The target was gamma-glutamylcyclotransferase from Bacteroidota. The site on it combined a helical patch of hydrophobic side chains with a cluster of glutamates and the loops around them.

Target sequence: MTETTDLLFVYGTLLGQSNSAMASFLKENSQIVENGFFPGELYDLGDYPGAVFIAHAPTKVYGTILKLTDWENTLAKLDEYEETGPGFVQPNEYLRKIIQVENLSGRFLNCWVYEYNYSTKNKTLIASGKYLKKGNEFA

Starting nanobody: EVQLQASGGGLVQAGGSLRLSCAASRSIAGMSINGWYRQAPGKQRELVASIFRLGSTDYPDSVKGRFAISRDNAENTVYLQMNSLKPEDTAVYYCNTEERHSEDFWGQGTQVTVSS

Folding the sequences together gives this model.
Amino acid sequence: MTETTDLLFVYGTLLGQSNSAMASFLKENSQIVENGFFPGELYDLGDYPGAVFIAHAPTKVYGTILKLTDWENTLAKLDEYEETGPGFVQPNEYLRKIIQVENLSGRFLNCWVYEYNYSTKNKTLIASGKYLKKGNEFA
Amino acid sequence: EVQLQASGGGLVQAGGSLRLSCAASRSIAGMSINGWYRQAPGKQRELVASIFRLGSTDYPDSVKGRFAISRDNAENTVYLQMNSLKPEDTAVYYCNTEERHSEDFWGQGTQVTVSS
Repeated sequence: MTETTDLLFVYGTLLGQSNSAMASFLKENSQIVENGFFPGELYDLGDYPGAVFIAHAPTKVYGTILKLTDWENTLAKLDEYEETGPGFVQPNEYLRKIIQVENLSGRFLNCWVYEYNYSTKNKTLIASGKYLKKGNEFA
Repeated sequence: EVQLQASGGGLVQAGGSLRLSCAASRSIAGMSINGWYRQAPGKQRELVASIFRLGSTDYPDSVKGRFAISRDNAENTVYLQMNSLKPEDTAVYYCNTEERHSEDFWGQGTQVTVSS
């Protein structure tokens, strides 16, 4: 059974405040819909984050829901960027999955998410569930 | 660290063509994405072409069908072929390269001026 959606939930470096080519590509190929979250854990991987969905977790992963333009083509390029799929080194660091994301009004939306697929042993949990590193001001 | 050198800009009549080059100081074969951007006076910098690691490309509607990005991994060079140029294409053009989830590297700009 193939589930699909044109919604992408982003929780990390793909957010559209970067001047990077990937962030610019997403800005050109999506619209911000709203903010949301899913139950799970967010980890600091050093230069970028990784999130894991955990049903009924006491913690949440927060991010932004994007509606993709030409969503199949856009996801294919995102998979290239994330090195996700059978053509890349196995196991992939991220797997693209549909996860139920809750918006701030309590509505549930099915979104594509790049879920972290490596061990989280020895990784620092970001207890807030919000990734604020690199170009974000802690001071 | 990758140093990028953009070249090939100049003055061209509307309807004409230019080819920009972006030479890298070392291999770009493993980079996740290479891009060309432009910035006209008083406007924000915009992405006008991108090429991903496996060769897929993307263009905004304003240049689609007129611009073509390509990459020569053996020469560590990214190209932008610009055809059917319009005065609206007048801008400083920049190239960049990006590793996945890491910092990107930028070249100095090259001026493209399209006269009517």

Residues are numbered sequentially along each chain, not by an antibody scheme. All structures were predicted, and every binding outcome was computed from their interfaces rather than measured. Each mutant was built on and compared with the baseline, meaning the best design so far, and changes were always made to the binder.

The first mutant changed Ser32 to Ala in CDR1 and Arg53 to Ser in CDR2. Ser32 had rested against the target's Tyr81, and Arg53 had formed a salt bridge with its Glu83. Predicted binding improved, making this the baseline. Ala32 kept the Tyr81 contact and the binder's Ile33 joined it there, while Ser53 only grazed the target. The salt bridge was evidently dispensable, and a less polar neighbor may have suited the tyrosine ring, though neither change was tested alone.

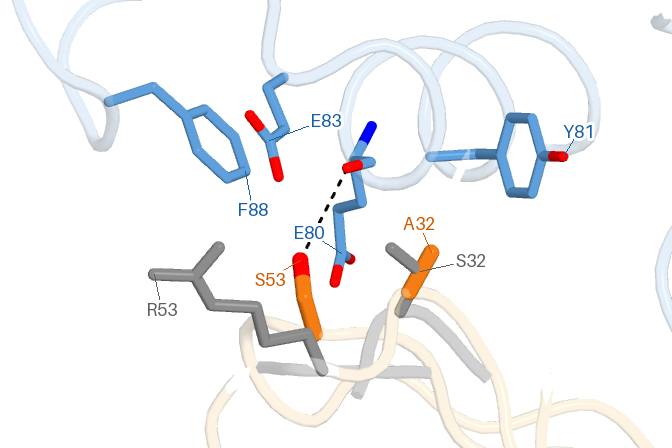
Arg53 to Ser and Ser32 to Ala near the target's Glu80, Tyr81 and Glu83, with old side chains gray, new ones orange and target residues blue. In every panel, a dashed line is a polar contact in that particular model; the description keeps to bonds found in a majority of the models.

Next came Asp58 to Phe in CDR2. The aspartate had touched the target's Phe25 and paired with Lys77, but it also sat near the negative charge of Glu28. This mutant ranked better and was carried forward. Phe58 lay against the target's Phe25, Glu28 and Asn29. Aromatic packing and relief from charge repulsion probably outweighed the lost salt bridge and hydrogen bonds.

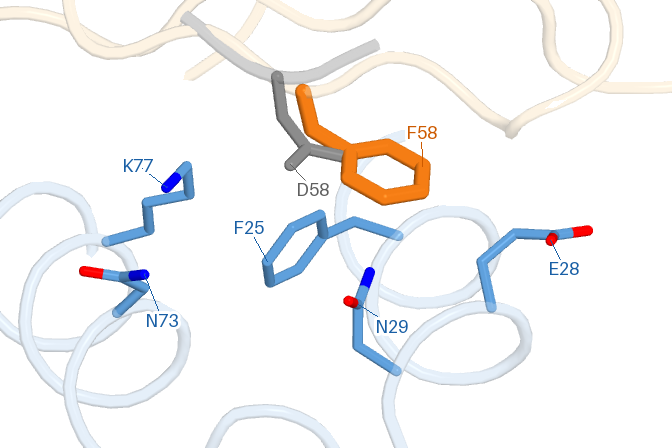
Asp58 to Phe beside the target's Phe25, Glu28, Asn29 and Lys77.

One mutant combined Ser50 to Arg, Phe52 to Leu and Phe58 to Ser in CDR2 with Arg100 to Tyr in CDR3. Ser50 had brushed the target's Phe25, both phenylalanines had packed against it, and Arg100 had made salt bridges to Glu82, Glu83 and Glu93. Predicted binding was sharply reduced, and the nanobody could not be placed reliably. Losing aromatic packing and charge pairing together may have been too much.

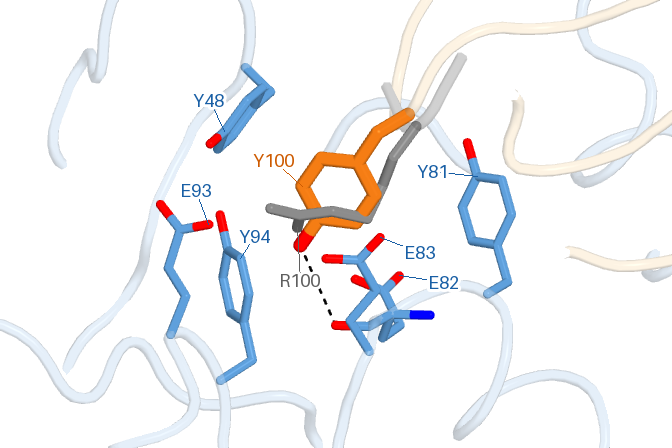
Arg100 to Tyr among the target's Tyr81, Glu82, Glu83 and Glu93.

Phe58 to Tyr was paired with Asn96 to Met in CDR3. Phe58 had covered the target's Phe25, Glu28 and Asn29, while Asn96 had skimmed Asn19, Ser20 and Ala21. The pair ranked far worse. Tyr58 added a hydrogen bond to Asn29 and Met96 packed against Ala21, but the binder's Phe52 lost the target's Tyr81, and its Glu98 lost a bond to the Met22 backbone. The larger side chains may have nudged the interface out of register.

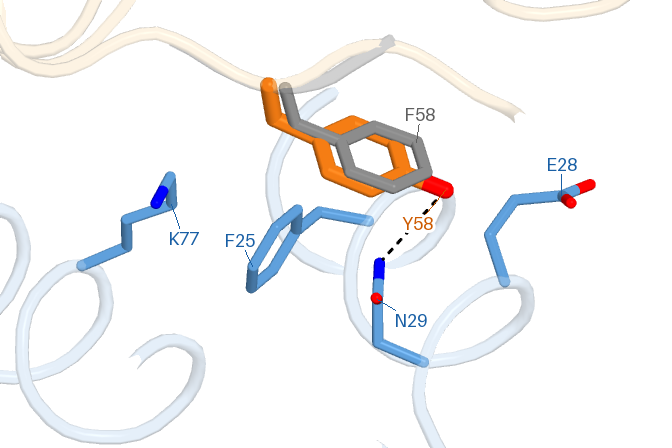
Phe58 to Tyr with the target's Phe25, Glu28, Asn29 and Lys77.

Within CDR2, Ser50 to Tyr came with Ser53 to Glu. Both serines had made only glancing contact, the former with the target's Phe25 and the latter with Glu80 and Phe88. Predicted binding was greatly reduced, with no dependable model of the complex. A tyrosine might not fit at position 50, and a glutamate at 53 might be repelled by the target's nearby acids.

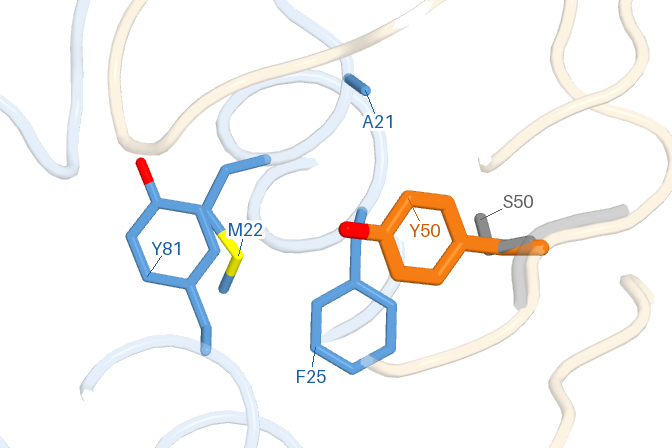
Ser50 to Tyr, laid onto the baseline's pose, near the target's Ala21, Met22, Phe25 and Tyr81.

Another mutant changed Met31 to Phe in CDR1 and Glu98 to Asp in CDR3. Met31 had no consistent contact, whereas Glu98 had hydrogen-bonded to the target's Tyr81 and the backbone of Ala21 and Met22. It ranked far worse. Phe31 found no steady partner, and Asp98 scarcely reached the target. In this setting the shorter acid apparently could not keep those bonds, although Phe31 may have contributed indirectly.

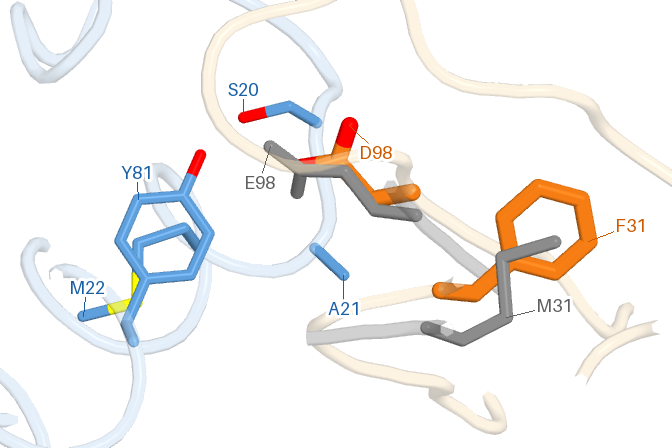
Glu98 to Asp and Met31 to Phe, with the target's Ser20, Ala21, Met22 and Tyr81.

Leu54 to His and Ser56 to Thr followed in CDR2. Both old residues had hydrogen-bonded to the target's Glu80, with Leu54 also leaning on Phe88 and Ser56 on Lys77. The result was a large reduction in predicted binding. His54 kept leucine's contacts and Thr56 still bonded to Glu80, but Thr56 no longer packed against Lys77, and the binder's Phe52 left Tyr81. These modest differences did not fully explain the drop.

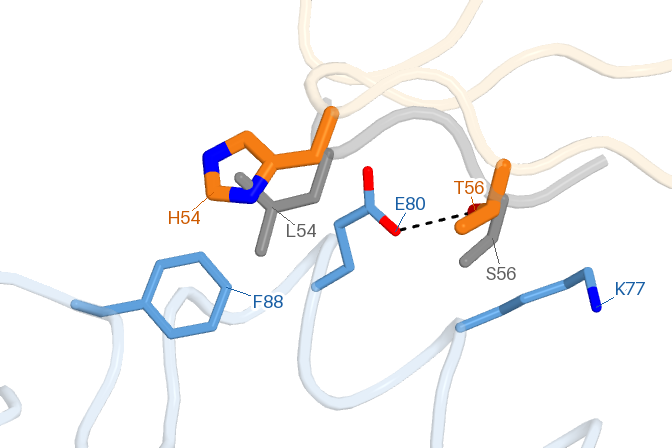
Leu54 to His and Ser56 to Thr beside the target's Lys77, Glu80 and Phe88.

Ile33 to Tyr in CDR1 was tried with Asp104 to Ile in CDR3. Ile33 had nestled among the target's Ala21, Met22 and Tyr81, and Asp104 had touched Ser20 and bonded to the Ala21 backbone. This combination ranked far worse. Tyr33 retained only Ala21, and Ile104 only Ser20. The ring was perhaps too large for isoleucine's niche, and a hydrocarbon side chain at 104 could not supply the hydrogen bond.

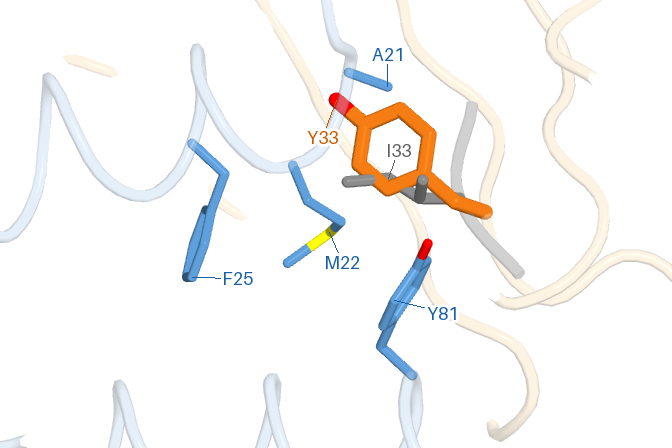
Ile33 to Tyr among the target's Ala21, Met22, Phe25 and Tyr81.

The next mutant changed Phe52 to Thr and Thr57 to Asp in CDR2. Phe52 had spanned the target's Phe25, Lys77, Glu80 and Tyr81, while Thr57 had just brushed Lys77. Predicted binding was heavily reduced, and no trustworthy pose emerged. A small, polar threonine probably could not fill the ring's space, though the effect of Asp57 was not separated out.

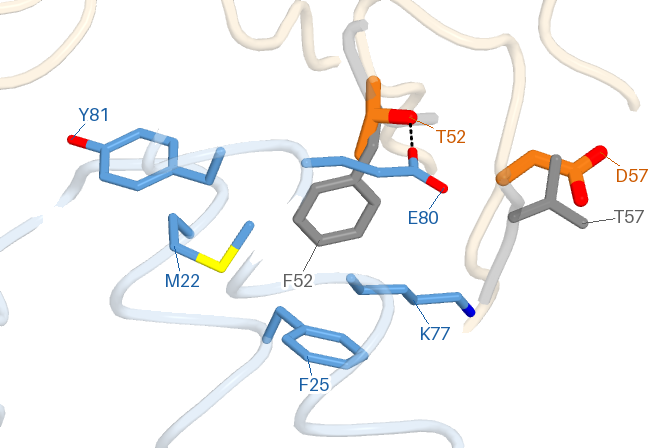
Phe52 to Thr and Thr57 to Asp near the target's Phe25, Lys77, Glu80 and Tyr81.

Gly55 to His in CDR2 accompanied Glu98 to Thr. Gly55 had lightly touched the target's Glu80, and Glu98 had bonded to Ala21, Met22 and Tyr81. The mutant ranked worse. His55 gained a backbone hydrogen bond to Glu80, but Thr98 made only faint contact with Ala21. A short, neutral side chain seemed a poor substitute for an acid facing the target's backbone.

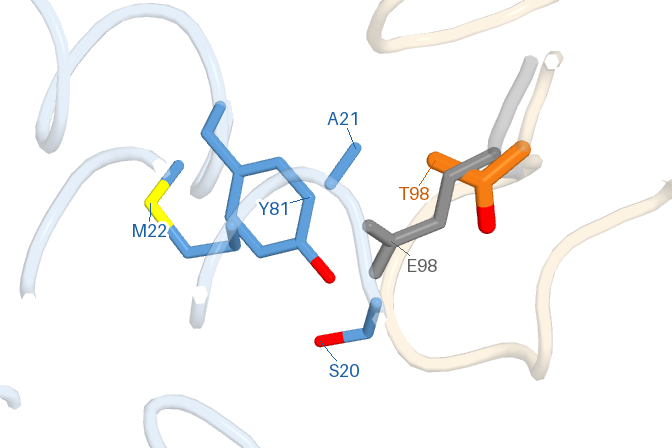
Glu98 to Thr with the target's Ser20, Ala21, Met22 and Tyr81.

Ile33 to Phe was tested alone, at the spot where isoleucine met the target's Ala21, Met22 and Tyr81. Predicted binding was much reduced. Phe33 traded Tyr81 for Phe25, the binder's Phe52 also lost Tyr81, and its Arg100 lost the salt bridge to Glu82. As with tyrosine, an aromatic ring here appeared bulky enough to disturb contacts farther away.

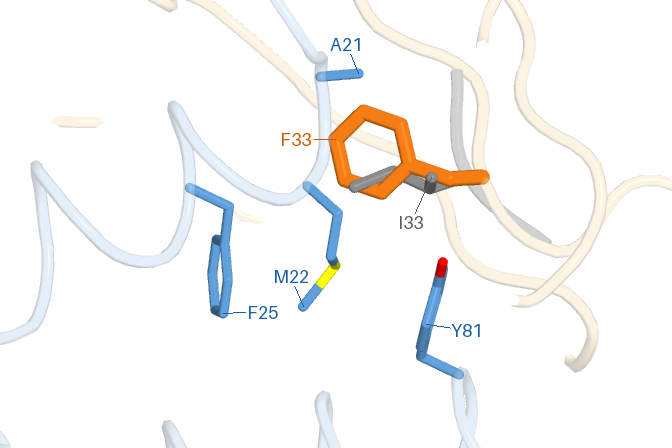
Ile33 to Phe among the target's Ala21, Met22, Phe25 and Tyr81.

Ser53 to Phe was combined with Arg100 to His. Ser53 had grazed the target's Glu80 and Phe88, and Arg100 had engaged Tyr81 and the glutamate cluster. Together they ranked far worse. Phe53 packed against Phe88, but His100 touched only Glu82 and formed no salt bridges. Histidine is shorter than arginine and usually uncharged, which likely left it ill suited to this acidic patch.

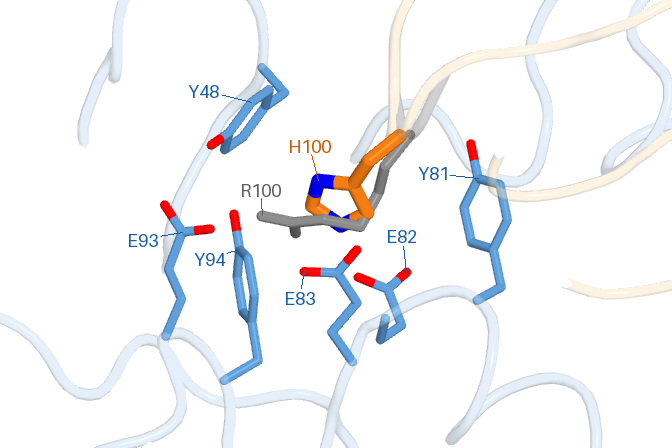
Arg100 to His near the target's Tyr81, Glu82, Glu83 and Glu93.

Another mutant carried Leu54 to Ala and Gly55 to Leu in CDR2, plus His101 to Ile and Asp104 to Glu in CDR3. Leu54 and Gly55 had sat by the target's Glu80, and Asp104 by Ser20 and Ala21. His101 had rested on the target's Tyr48 and hydrogen-bonded to Thr13, Tyr81 and Glu82. Predicted binding was steeply reduced, leaving the pose uncertain. Loss of histidine's polar contacts and leucine's packing were plausible causes, but no single change could be blamed.

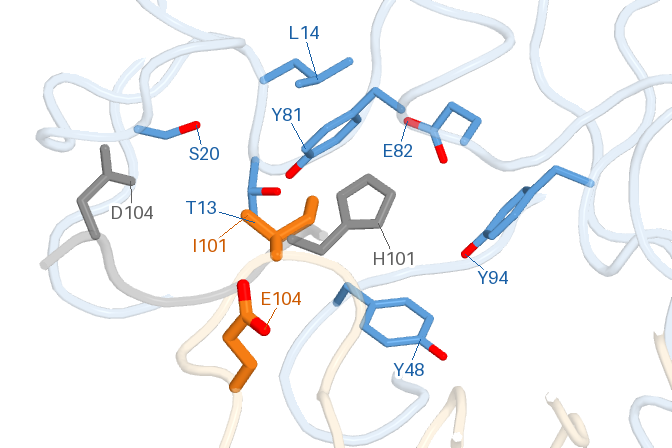
His101 to Ile and Asp104 to Glu, with the target's Thr13, Ser20, Tyr48 and Glu82.

Arg100 to Gln was made by itself, replacing the partner of the target's Glu82, Glu83 and Glu93. It ranked worse. Gln100 hydrogen-bonded to the backbone of Tyr81 and Glu82 and lay against Glu83, but the salt bridges were gone. This suggested that polarity alone could not stand in for arginine's charge and reach.

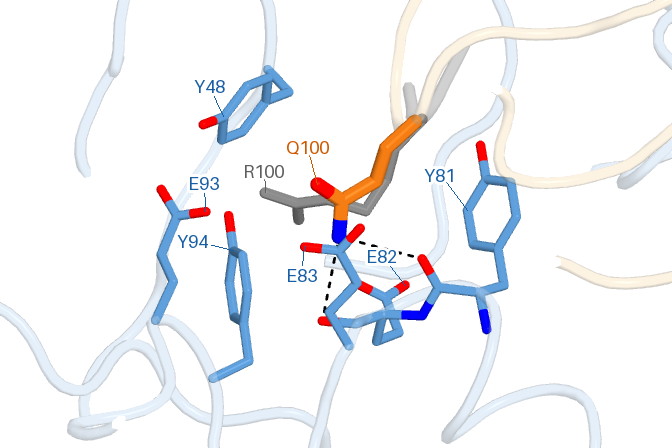
Arg100 to Gln beside the target's Tyr81, Glu82, Glu83 and Glu93.

Phe52 to Tyr added a hydroxyl to the ring lying among the target's Phe25, Lys77, Glu80 and Tyr81. Predicted binding was strongly reduced. Tyr52 picked up Met22 but lost both Phe25 and Tyr81, even as neighboring binder residues gained backbone bonds to Glu80. The hydroxyl was probably hard to accommodate in this hydrophobic space and displaced the ring.

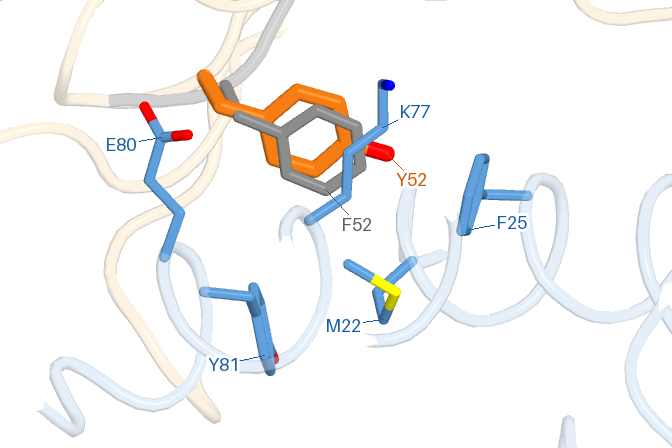
Phe52 to Tyr among the target's Met22, Phe25, Lys77, Glu80 and Tyr81.

Phe52 to Ile was then joined with Arg100 to Asn. The old residues had both touched the target's Tyr81, one beside Phe25 and the other beside the glutamate cluster. This mutant ranked far worse and yielded no reliable placement. Smaller side chains lacking the ring and the charge presumably weakened both regions at once.

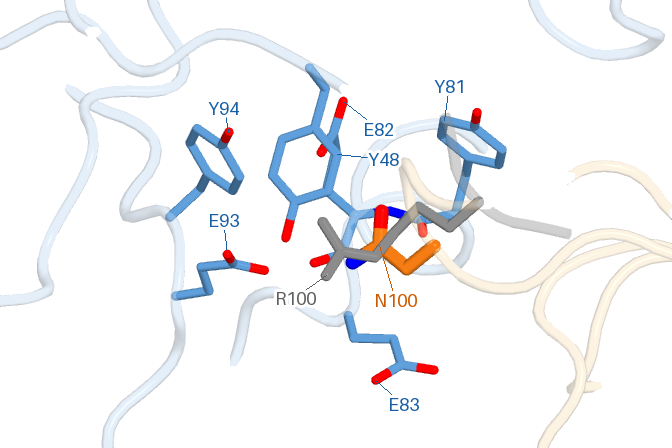
Arg100 to Asn with the target's Tyr81, Glu82, Glu83 and Glu93.

Asn34 to Ser in CDR1 came with Glu98 to Asp, Ser102 to Thr and Asp104 to Thr in CDR3. Asn34 and Ser102 had lacked steady contacts, Glu98 had bonded to the target's Ala21, Met22 and Tyr81, and Asp104 had engaged Ser20 and Ala21. Predicted binding improved, and these changes were kept. Asp98 bonded to the backbone of Ala21 and Met22, Ser34 brushed Ala21, Thr102 reached Asp47 and Tyr48, and Thr104 stayed on Ser20. The binder also gained hydrogen bonds to the target's Asn19 and Glu80. Aspartate at 98 had fallen short when paired with Phe31, so its new companions may have let the loop settle closer, perhaps through less bulk at 34 or less negative charge at 104.

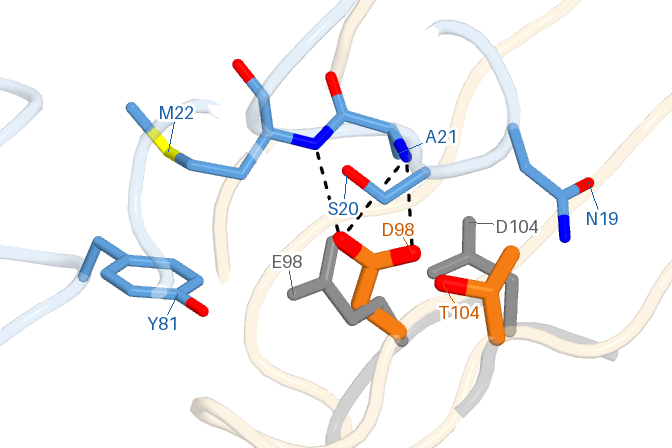
Glu98 to Asp and Asp104 to Thr near the target's Asn19, Ser20, Ala21 and Met22.

That mutant was the best design overall, ranking far better than the start with a confidently predicted interface. It carried Ser32 to Ala, Asn34 to Ser, Arg53 to Ser, Asp58 to Phe, Glu98 to Asp, Ser102 to Thr and Asp104 to Thr.

Final nanobody: EVQLQASGGGLVQAGGSLRLSCAASRSIAGMAISGWYRQAPGKQRELVASIFSLGSTFYPDSVKGRFAISRDNAENTVYLQMNSLKPEDTAVYYCNTDERHTETFWGQGTQVTVSS

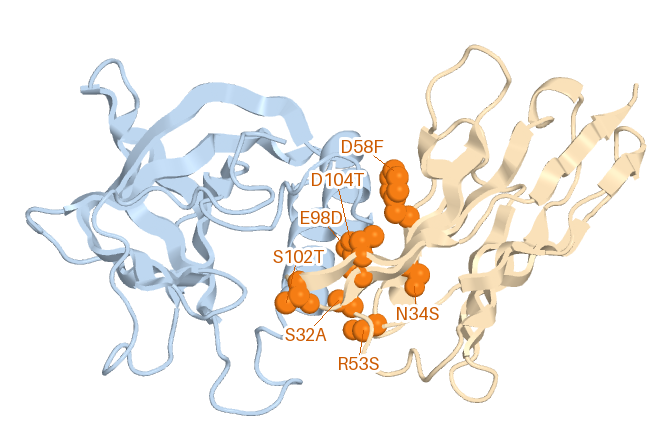
The whole final complex, with the target pale blue, the binder pale orange and side chains that differ from the start as orange spheres.

Against the target's Ala21, Met22, Phe25 and Tyr81, the predictions favored closely fitted hydrophobic side chains on the binder: isoleucine at 33 and phenylalanine at 52, with another phenylalanine at 58 beside Phe25. They favored arginine at 100 facing the glutamate cluster, and an acid at 98 able to reach the backbone of Ala21 and Met22, with the suitable length apparently depending on its neighbors. The best design also retained His101's hydrogen bonds and held the target's Glu80 through binder residues 53 to 56.

The predictions argued against an aromatic ring at 33, a hydroxyl on the ring at 52, a neutral residue at 100 and an acid at 58 next to the target's Glu28. Smaller residues at 52 and bulky ones at 50 also fared badly, though they appeared only alongside other changes. New contacts seldom paid off when the binder's Phe52 lost its place against the target's Tyr81.